Nanobody mutations against a BolA family transcriptional regulator

The target is a BolA family transcriptional regulator: MSMRERIQTALGALEPQHLEVLDESHMHSRGLETHFKAVVVSPLFAGLNAVKRHQKVYATLGELMGQFHALALHTYTPEEWAEQGAAPDSPTCRGGSKHDH

The starting nanobody, numbered sequentially along its chain, is: EVQLVESGGGLVQPGRSLTLSCAASGFTISEHAMGWYRQAPGKQRELVAAIILGFTHYADSVKGRFTISRDNAKNSIYLQMNSLRPEDTALYYCALLKEEGWAIRPEDYDYWGQGTQVTVSS

Predicted complex (target, then binder):
């Protein structure tokens, strides 16, 4: 099981409605399975500020936190995710309306 | 300018305790990963402990003996070292990750202190 899959499986304990785990190792160095990004959308985050949500994610990952080099984390309630409406930023070309930035 | 200043090292007998401090200036540490690393003569720099938002991770060799903590009001982290042994002898460094996120490898950390020496003589 890859490290990405291990992280994804562990985060299932947060009962996410949407979960993305991306291996971003190529964006930082030529390392393999070292740098990850997680987007976690969970109803269990209701009533929690960002600090509390991140604490819950770190506690859930537990020992895995020592087995990869880095993690970038984004957390949402389902309501917040629905209000976002847009895909995460793309690394290059974007559609018309995204260029209004 | 971001600066990290370690203190609290010294010469102690086996079985004794020390508390290391790392004061940060020029950067608010409260939501950032920080860690303690150590390097003994002739050895590679190794993780001792890391902390982010109250989550802590320890090297197996120090679990149960060392405790990392953070005091946001003082913009500082600490390492409480109990039951010290000769193999704990090393130069101890404090490190800070500038970007939000978690990291445990020394090459992913951005800022480093000068280190404080801990010597445990038998």
């Amino acid at each position: 099981m890859s490290m990405r899959e291990r992280i994804q499986t562990a985060l299932g304990a947060l009962e996410p409605q949407h979960l993305e785990v991306l291996d971003e190792s190529h964006m930082h160095s030529r390392g393999l399975e070292t740098h990850f990004k997680a987007v976690v959308v969970s109803p269990l985050f209701a009533g929690l500020n960002a600090v509390k949500r991140h604490q819950k994610v770190y506690a859930t990952l537990g020992e895995l936190m020592g087995q990869f080099h880095a993690l970038a984390l984004h957390t949402y309630t389902p309501e917040e995710w629905a209000e976002q409406g847009a895909a995460p930023d793309s690394p290059t070309c974007r559609g018309g309306s995204k260029h209004d930035h | 300018e971001v600066q990290l200043v370690e203190s609290g090292g010294g010469l102690v007998q086996p079985g004794r305790s020390l508390t290391l401090s790392c004061a940060a200036s020029g950067f608010t540490i409260s939501e950032h990963a920080m860690g303690w690393y150590r390097q003994a003569p002739g050895k590679q720099r190794e993780l001792v402990a890391a902390i982010i938002l109250g989550f802590t991770h320890y090297a197996d060799s120090v679990k149960g003996r060392f405790t990392i903590s953070r005091d946001n009001a003082k913009n500082s982290i600490y390492l409480q070292m109990n039951s010290l042994r000769p193999e704990d002898t090393a130069l101890y460094y404090c490190a800070l990750l500038k970007e939000e996120g978690w990291a445990i490898r020394p090459e992913d950390y951005d800022y480093w202190g000068q280190g404080t020496q801990v010597t445990v003589s038998s």

All structures and binding effects described here come from computational prediction, and none has been measured in the laboratory.

1. I104L + D108N, both in CDR3, comes out behind the starting design, our first reference, in the prediction. Leu104 keeps the contact with target Gly66 and the main-chain hydrogen bond to target His69, and Asn108 still bonds to target His35. Over in CDR2, Leu53 loses its backbone hydrogen bond to target Gln55 and settles against target His54 and Tyr58. With the local contacts preserved, the cause is unclear.

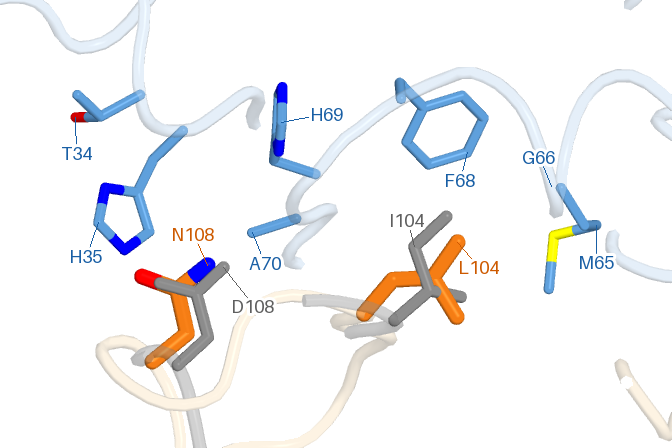
I104L + D108N near target His35, Gly66 and His69, with old side chains in gray, new ones in orange and target residues in blue. These views use one predicted model apiece and draw its polar contacts as dashes; the text follows the consensus of the predictions, so the two can differ.

2. I52Y, in CDR2, is predicted to be severely damaging. Ile52 rests against target Tyr58, and with tyrosine in its place the nanobody has no reliable docking position. A large, rigid ring probably does not fit in that space.

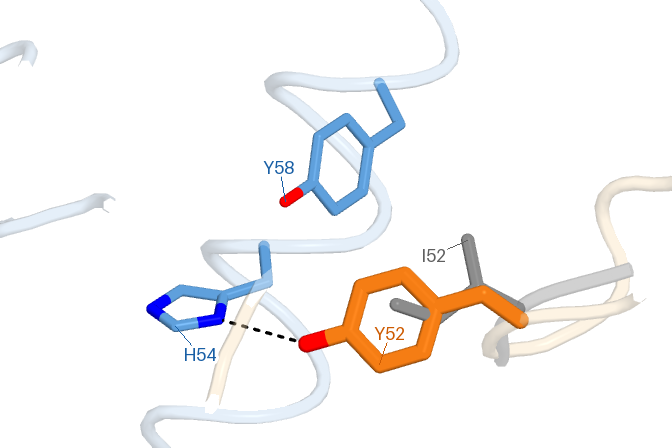
I52Y beside target His54 and Tyr58.

3. For E31G + L53E + G101R the predicted effect is positive, and this variant becomes the reference. In CDR1, Gly31 gives up a glancing contact with target Val51. Glu53 does what the leucine did, lying against Val51 and keeping the backbone bond to target Gln55. In CDR3, where Gly101 only brushed target Leu71, Arg101 now leans on target Ala72. That added surface is a plausible source of the gain, though the three mutations cannot be separated.

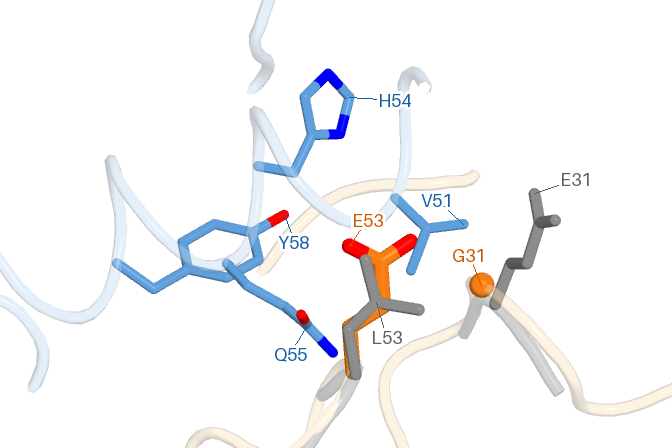
L53E + E31G with target Val51, His54, Gln55 and Tyr58.

4. I52R is predicted to be advantageous and is carried forward. The isoleucine's nonpolar contact with target Tyr58 gives way to a hydrogen bond from Arg52. The neighbouring Glu53 also engages more fully, touching target His54 and hydrogen bonding to both His54 and Tyr58. Arginine's long, flexible chain and hydrogen-donating tip seem to suit these polar rings, and its charge may help to position the glutamate.

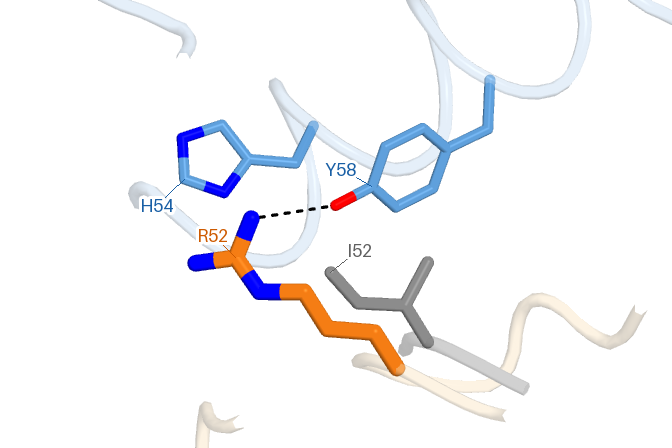
I52R next to target His54 and Tyr58.

5. A33I, in CDR1, is predicted to be tolerated but brings no gain, so the reference stays. Neither side chain makes a lasting contact with the target. Elsewhere, binder Trp102 picks up target Tyr58, while binder Glu53 loses its hydrogen bond to that tyrosine and binder Ala103 leaves target Ala70. These small shifts may cancel out.

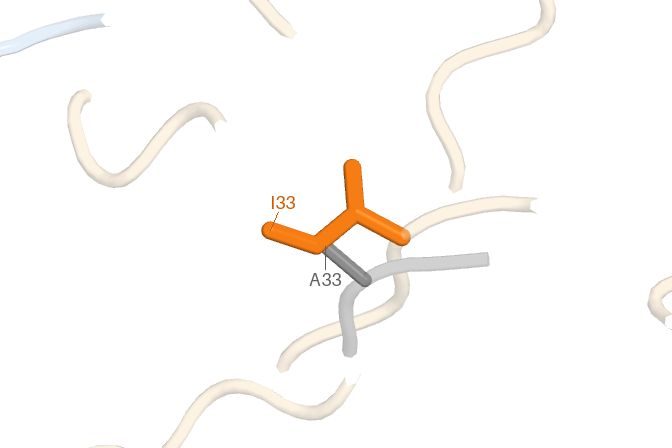
A33I, with no target residue near enough to be drawn.

6. E53D + R101K + D108F falls far behind in the prediction, with no dependable pose. In the reference, Glu53 spans target Val51, His54, Gln55 and Tyr58, Arg101 covers target Ala72, and Asp108 bonds to target His35. Two mutations keep the charge but shorten the reach, and the third replaces a carboxylate with a nonpolar ring. Any of them could contribute.

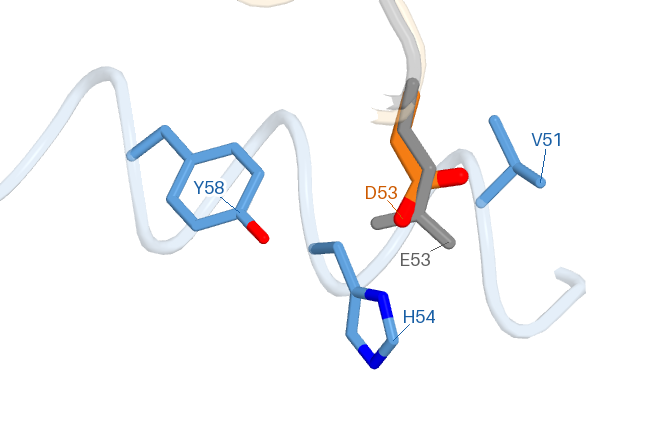
E53D with target Val51, His54 and Tyr58.

7. F55N, in CDR2, has a strongly negative predicted effect. Phe55 lies against target Tyr58 and Met65, an aromatic ring and a thioether that make natural partners for a phenyl group. Asparagine is presumably too small and polar to cover them, and the complex is no longer placed with confidence.

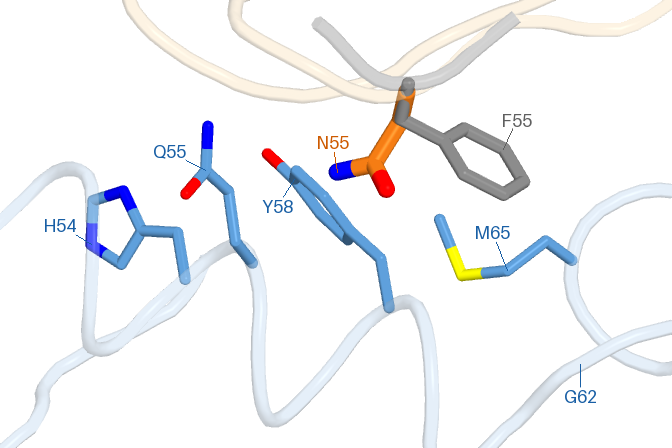
F55N laid onto the reference pose, near target Tyr58, Gly62 and Met65.

8. W102E + I104H is predicted to be highly damaging and leaves the binding mode unresolved. Trp102 normally lies on target Met65 and hydrogen bonds to its backbone, while Ile104 sits against target Gly66 and His69. Their main chains also pair with target Leu71 and His69, respectively, much as an added strand would. More polar side chains may remove the packing that supports this pairing.

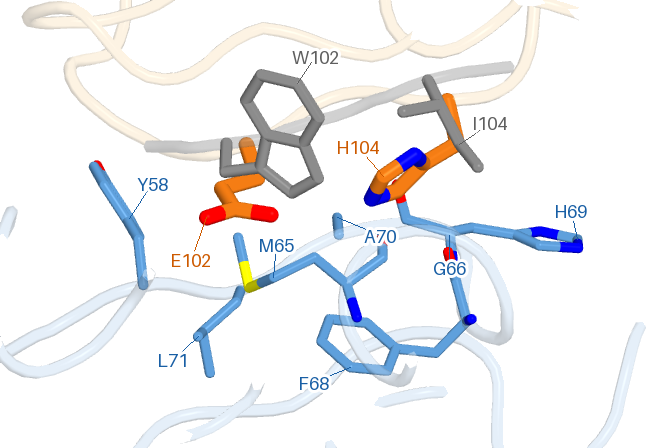
W102E + I104H laid onto the reference pose, with target Met65, Gly66, His69 and Leu71.

9. With D108S, the design comes out far behind in the prediction. Asp108 both touches target His35 and hydrogen bonds to it, whereas Ser108 holds no stable contact. This single mutation isolates the importance of the aspartate, and serine probably lacks the reach or the charge to replace it.

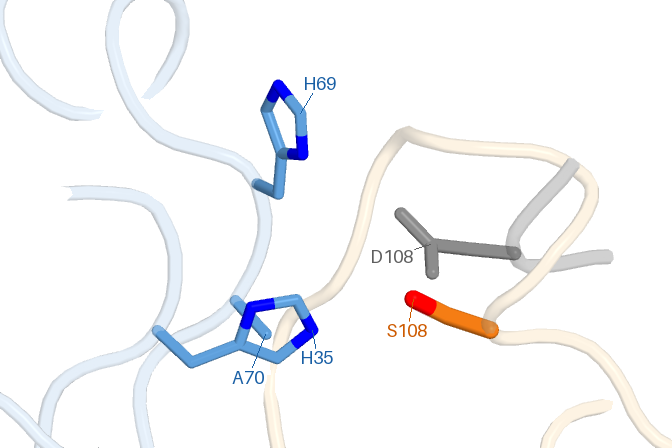
D108S near target His35, His69 and Ala70.

10. The predicted effect of R52E is strongly negative. Arg52 hydrogen bonds to target Tyr58, but the glutamate variant finds no convincing pose. Reversing the charge removes a hydrogen donor and puts a second carboxylate beside the binder's own Glu53, which may unsettle the loop.

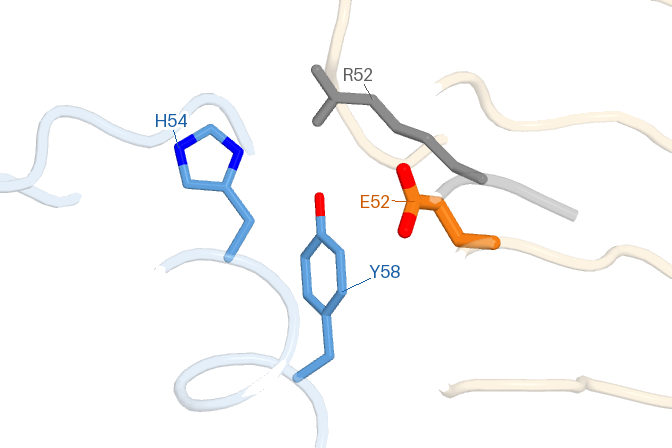
R52E beside target His54 and Tyr58.

11. M34T + E53L comes out ahead in the prediction and becomes the reference. Position 34, in CDR1, has no persistent target contact before or after. The restored Leu53 gives up the glutamate's side-chain hydrogen bonds but nestles against target Val51, His54 and Tyr58, keeping the backbone bond to target Gln55. Binder Arg52 now also bonds to His54, and binder Trp102 reaches Tyr58. Leucine may work well here because arginine supplies the polar contacts, although an indirect contribution from Thr34 cannot be excluded.

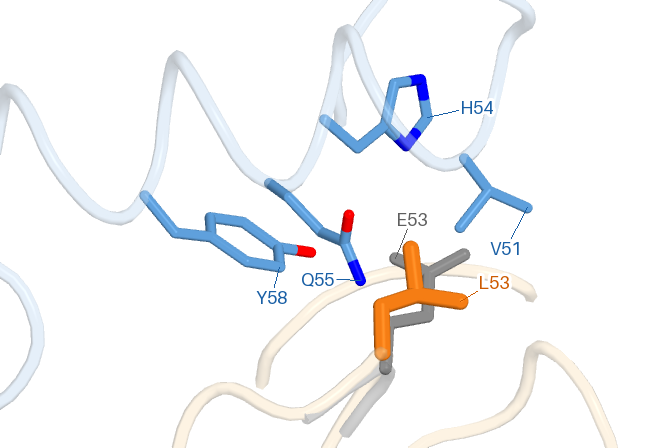
E53L among target Val51, His54, Gln55 and Tyr58.

12. L53M + A103K + R105Q is predicted to be very damaging, and no trustworthy pose emerges. It alters Leu53 on the target helix, Ala103 against target Ala70, and Arg105, which lies along target His69 and hydrogen bonds to it. Lysine could crowd the alanine's site and glutamine could fall short of the histidine, but neither is tested alone.

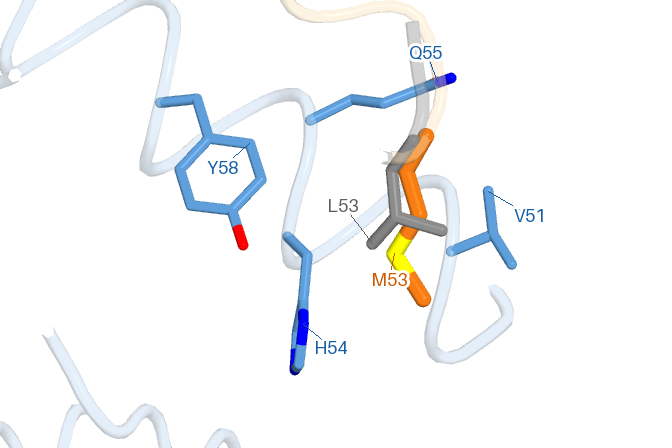
L53M with target Val51, His54, Gln55 and Tyr58.

13. F55Y has a negative predicted effect. Tyr55 meets target Tyr58 and Met65 just as phenylalanine does, and the losses appear in CDR3: Trp102 drops its hydrogen bond to the Met65 backbone, and Ile104 comes off target Gly66. The extra hydroxyl seems to disturb the area where the two binder loops converge.

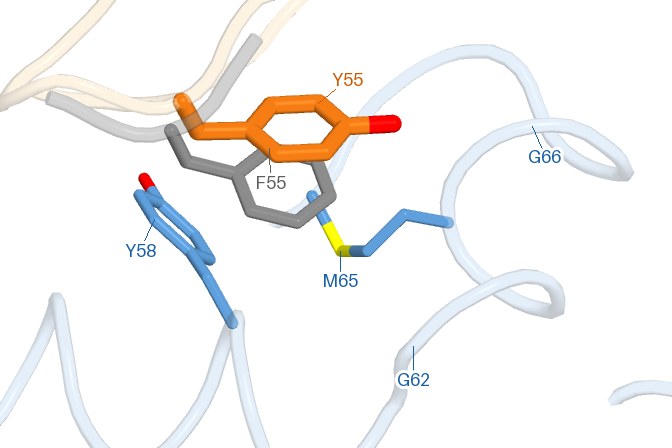
F55Y near target Tyr58, Gly62, Met65 and Gly66.

14. L53S + W102L lands far behind in the prediction, without a well-defined complex. Serine offers little of the surface that Leu53 presents to target Val51, His54 and Tyr58. Leucine at 102 is still hydrophobic, but it lacks the broad indole that bridges target Tyr58 and Met65, and the NH that bonds to the latter's backbone. Both loops probably lose grip.

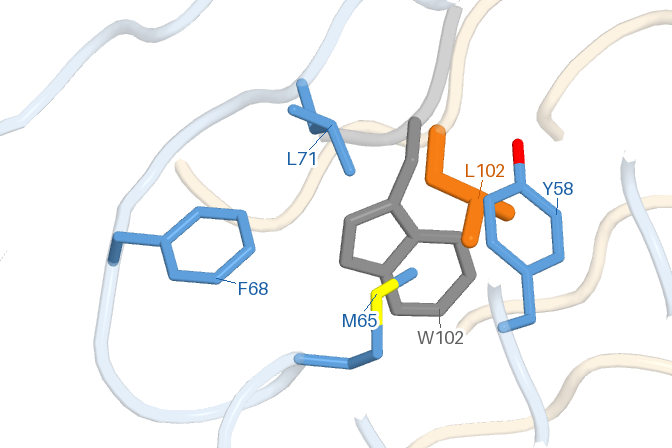
W102L laid onto the reference pose, with target Tyr58, Met65, Phe68 and Leu71.

15. For R52Q + D108G, the predicted effect is sharply negative. Gln52 retains the packing and hydrogen bond with target Tyr58 but loses the bond to target His54. Gly108 forfeits everything the aspartate does in this reference, namely a salt bridge to target Arg30 and the contacts with target His35. Binder Trp102 and Ala103 also slip off target Tyr58 and Ala70, respectively. Given D108S, losing the aspartate could explain much of the drop.

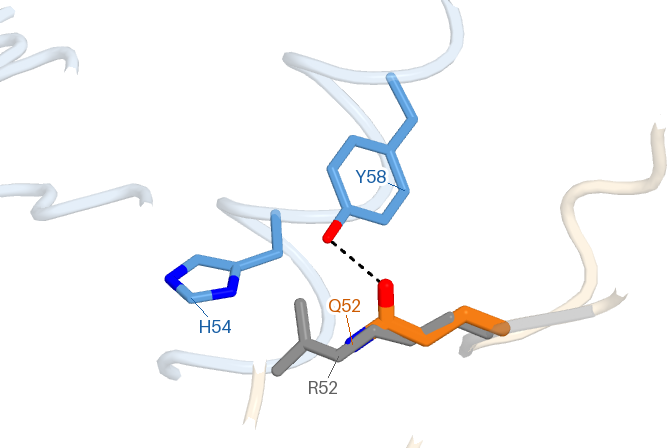
R52Q next to target His54 and Tyr58.

16. F55I + R101I is predicted to be damaging. Ile55 still touches target Tyr58 but no longer reaches target Met65, while Ile101 preserves the contact with target Ala72. Binder Asp108 also loses its packing against target His35. A branched aliphatic group appears to be only a partial substitute for the phenyl ring, though removing the arginine may matter too.

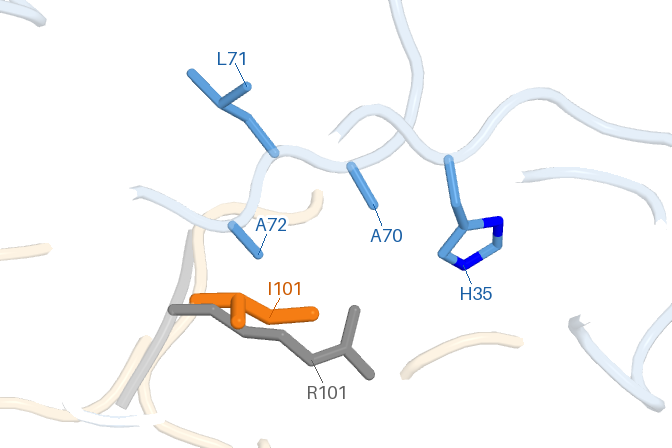
R101I with target His35, Ala70, Leu71 and Ala72.

17. F55Y + A103R comes out far behind in the prediction. The reference has Phe55 on target Tyr58 and Met65 and Ala103 on target Ala70, whereas this variant cannot be reliably docked. F55Y alone costs less and keeps its pose, so the further damage points to Arg103, perhaps because a long, charged chain cannot fit where a methyl group sits.

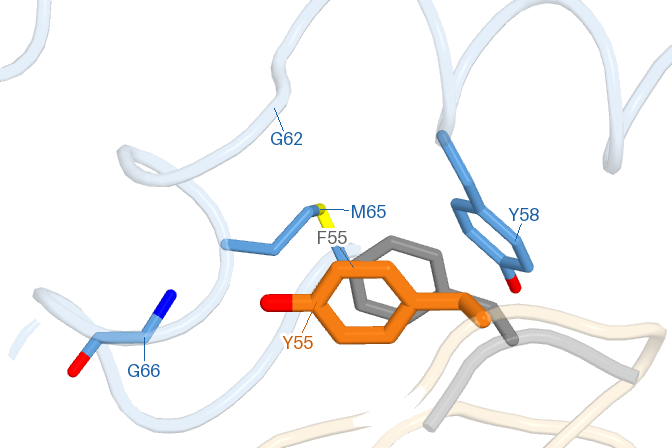
F55Y alongside target Tyr58, Gly62, Met65 and Gly66.

18. R52A + L53M + W102I is predicted to be severely damaging and yields no settled pose. All three original residues gather around target Tyr58. Alanine cannot make arginine's hydrogen bonds to that tyrosine and target His54, methionine reshapes the adjacent packing, and isoleucine lacks the indole's bond to the backbone of target Met65. Their individual shares remain unknown.

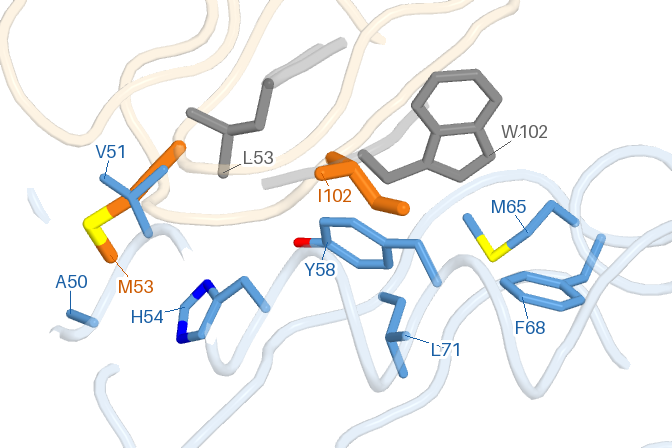
W102I + L53M with target Val51, His54, Tyr58, Met65 and Leu71.

The best design is variant 11, which carries E31G + M34T + I52R + G101R relative to the start. It comes out far ahead of the starting nanobody in the prediction, and its interface is modelled with confidence.

Its sequence is: EVQLVESGGGLVQPGRSLTLSCAASGFTISGHATGWYRQAPGKQRELVAAIRLGFTHYADSVKGRFTISRDNAKNSIYLQMNSLRPEDTALYYCALLKEERWAIRPEDYDYWGQGTQVTVSS

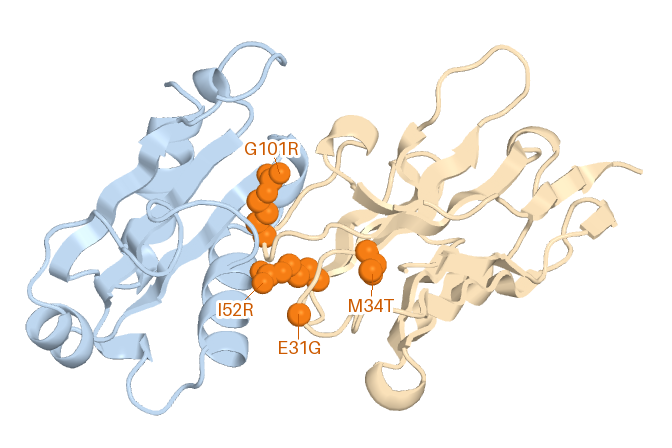
The whole final complex, with the target in pale blue, the binder in pale orange and the side chains that differ from the start as orange spheres.

The predictions favor a binder that covers the target's helical surface with CDR2 and pairs CDR3 with the target backbone at His69 and Leu71. In CDR2 they favor arginine at 52, to hydrogen bond with target His54 and Tyr58, and phenylalanine at 55, to span target Tyr58 and Met65. Position 53 accommodates glutamate, but the best design uses leucine to pack against the helix, while binder His57 rests on target Gly66.

In CDR3, the clearest predicted requirement is aspartate at 108, facing target Arg30 and His35. The favored loop also has Arg101 on target Ala72, Trp102 across target Tyr58 and Met65, a small Ala103 on target Ala70, and Ile104 and Arg105 around target His69, although the evidence for these comes from combined mutations. The predictions argue against tyrosine or an acid at 52, a small polar residue or an added hydroxyl at 55, and loss of the carboxylate at 108. With less certainty, they also discourage long, charged side chains at 103 and replacement of the tryptophan at 102.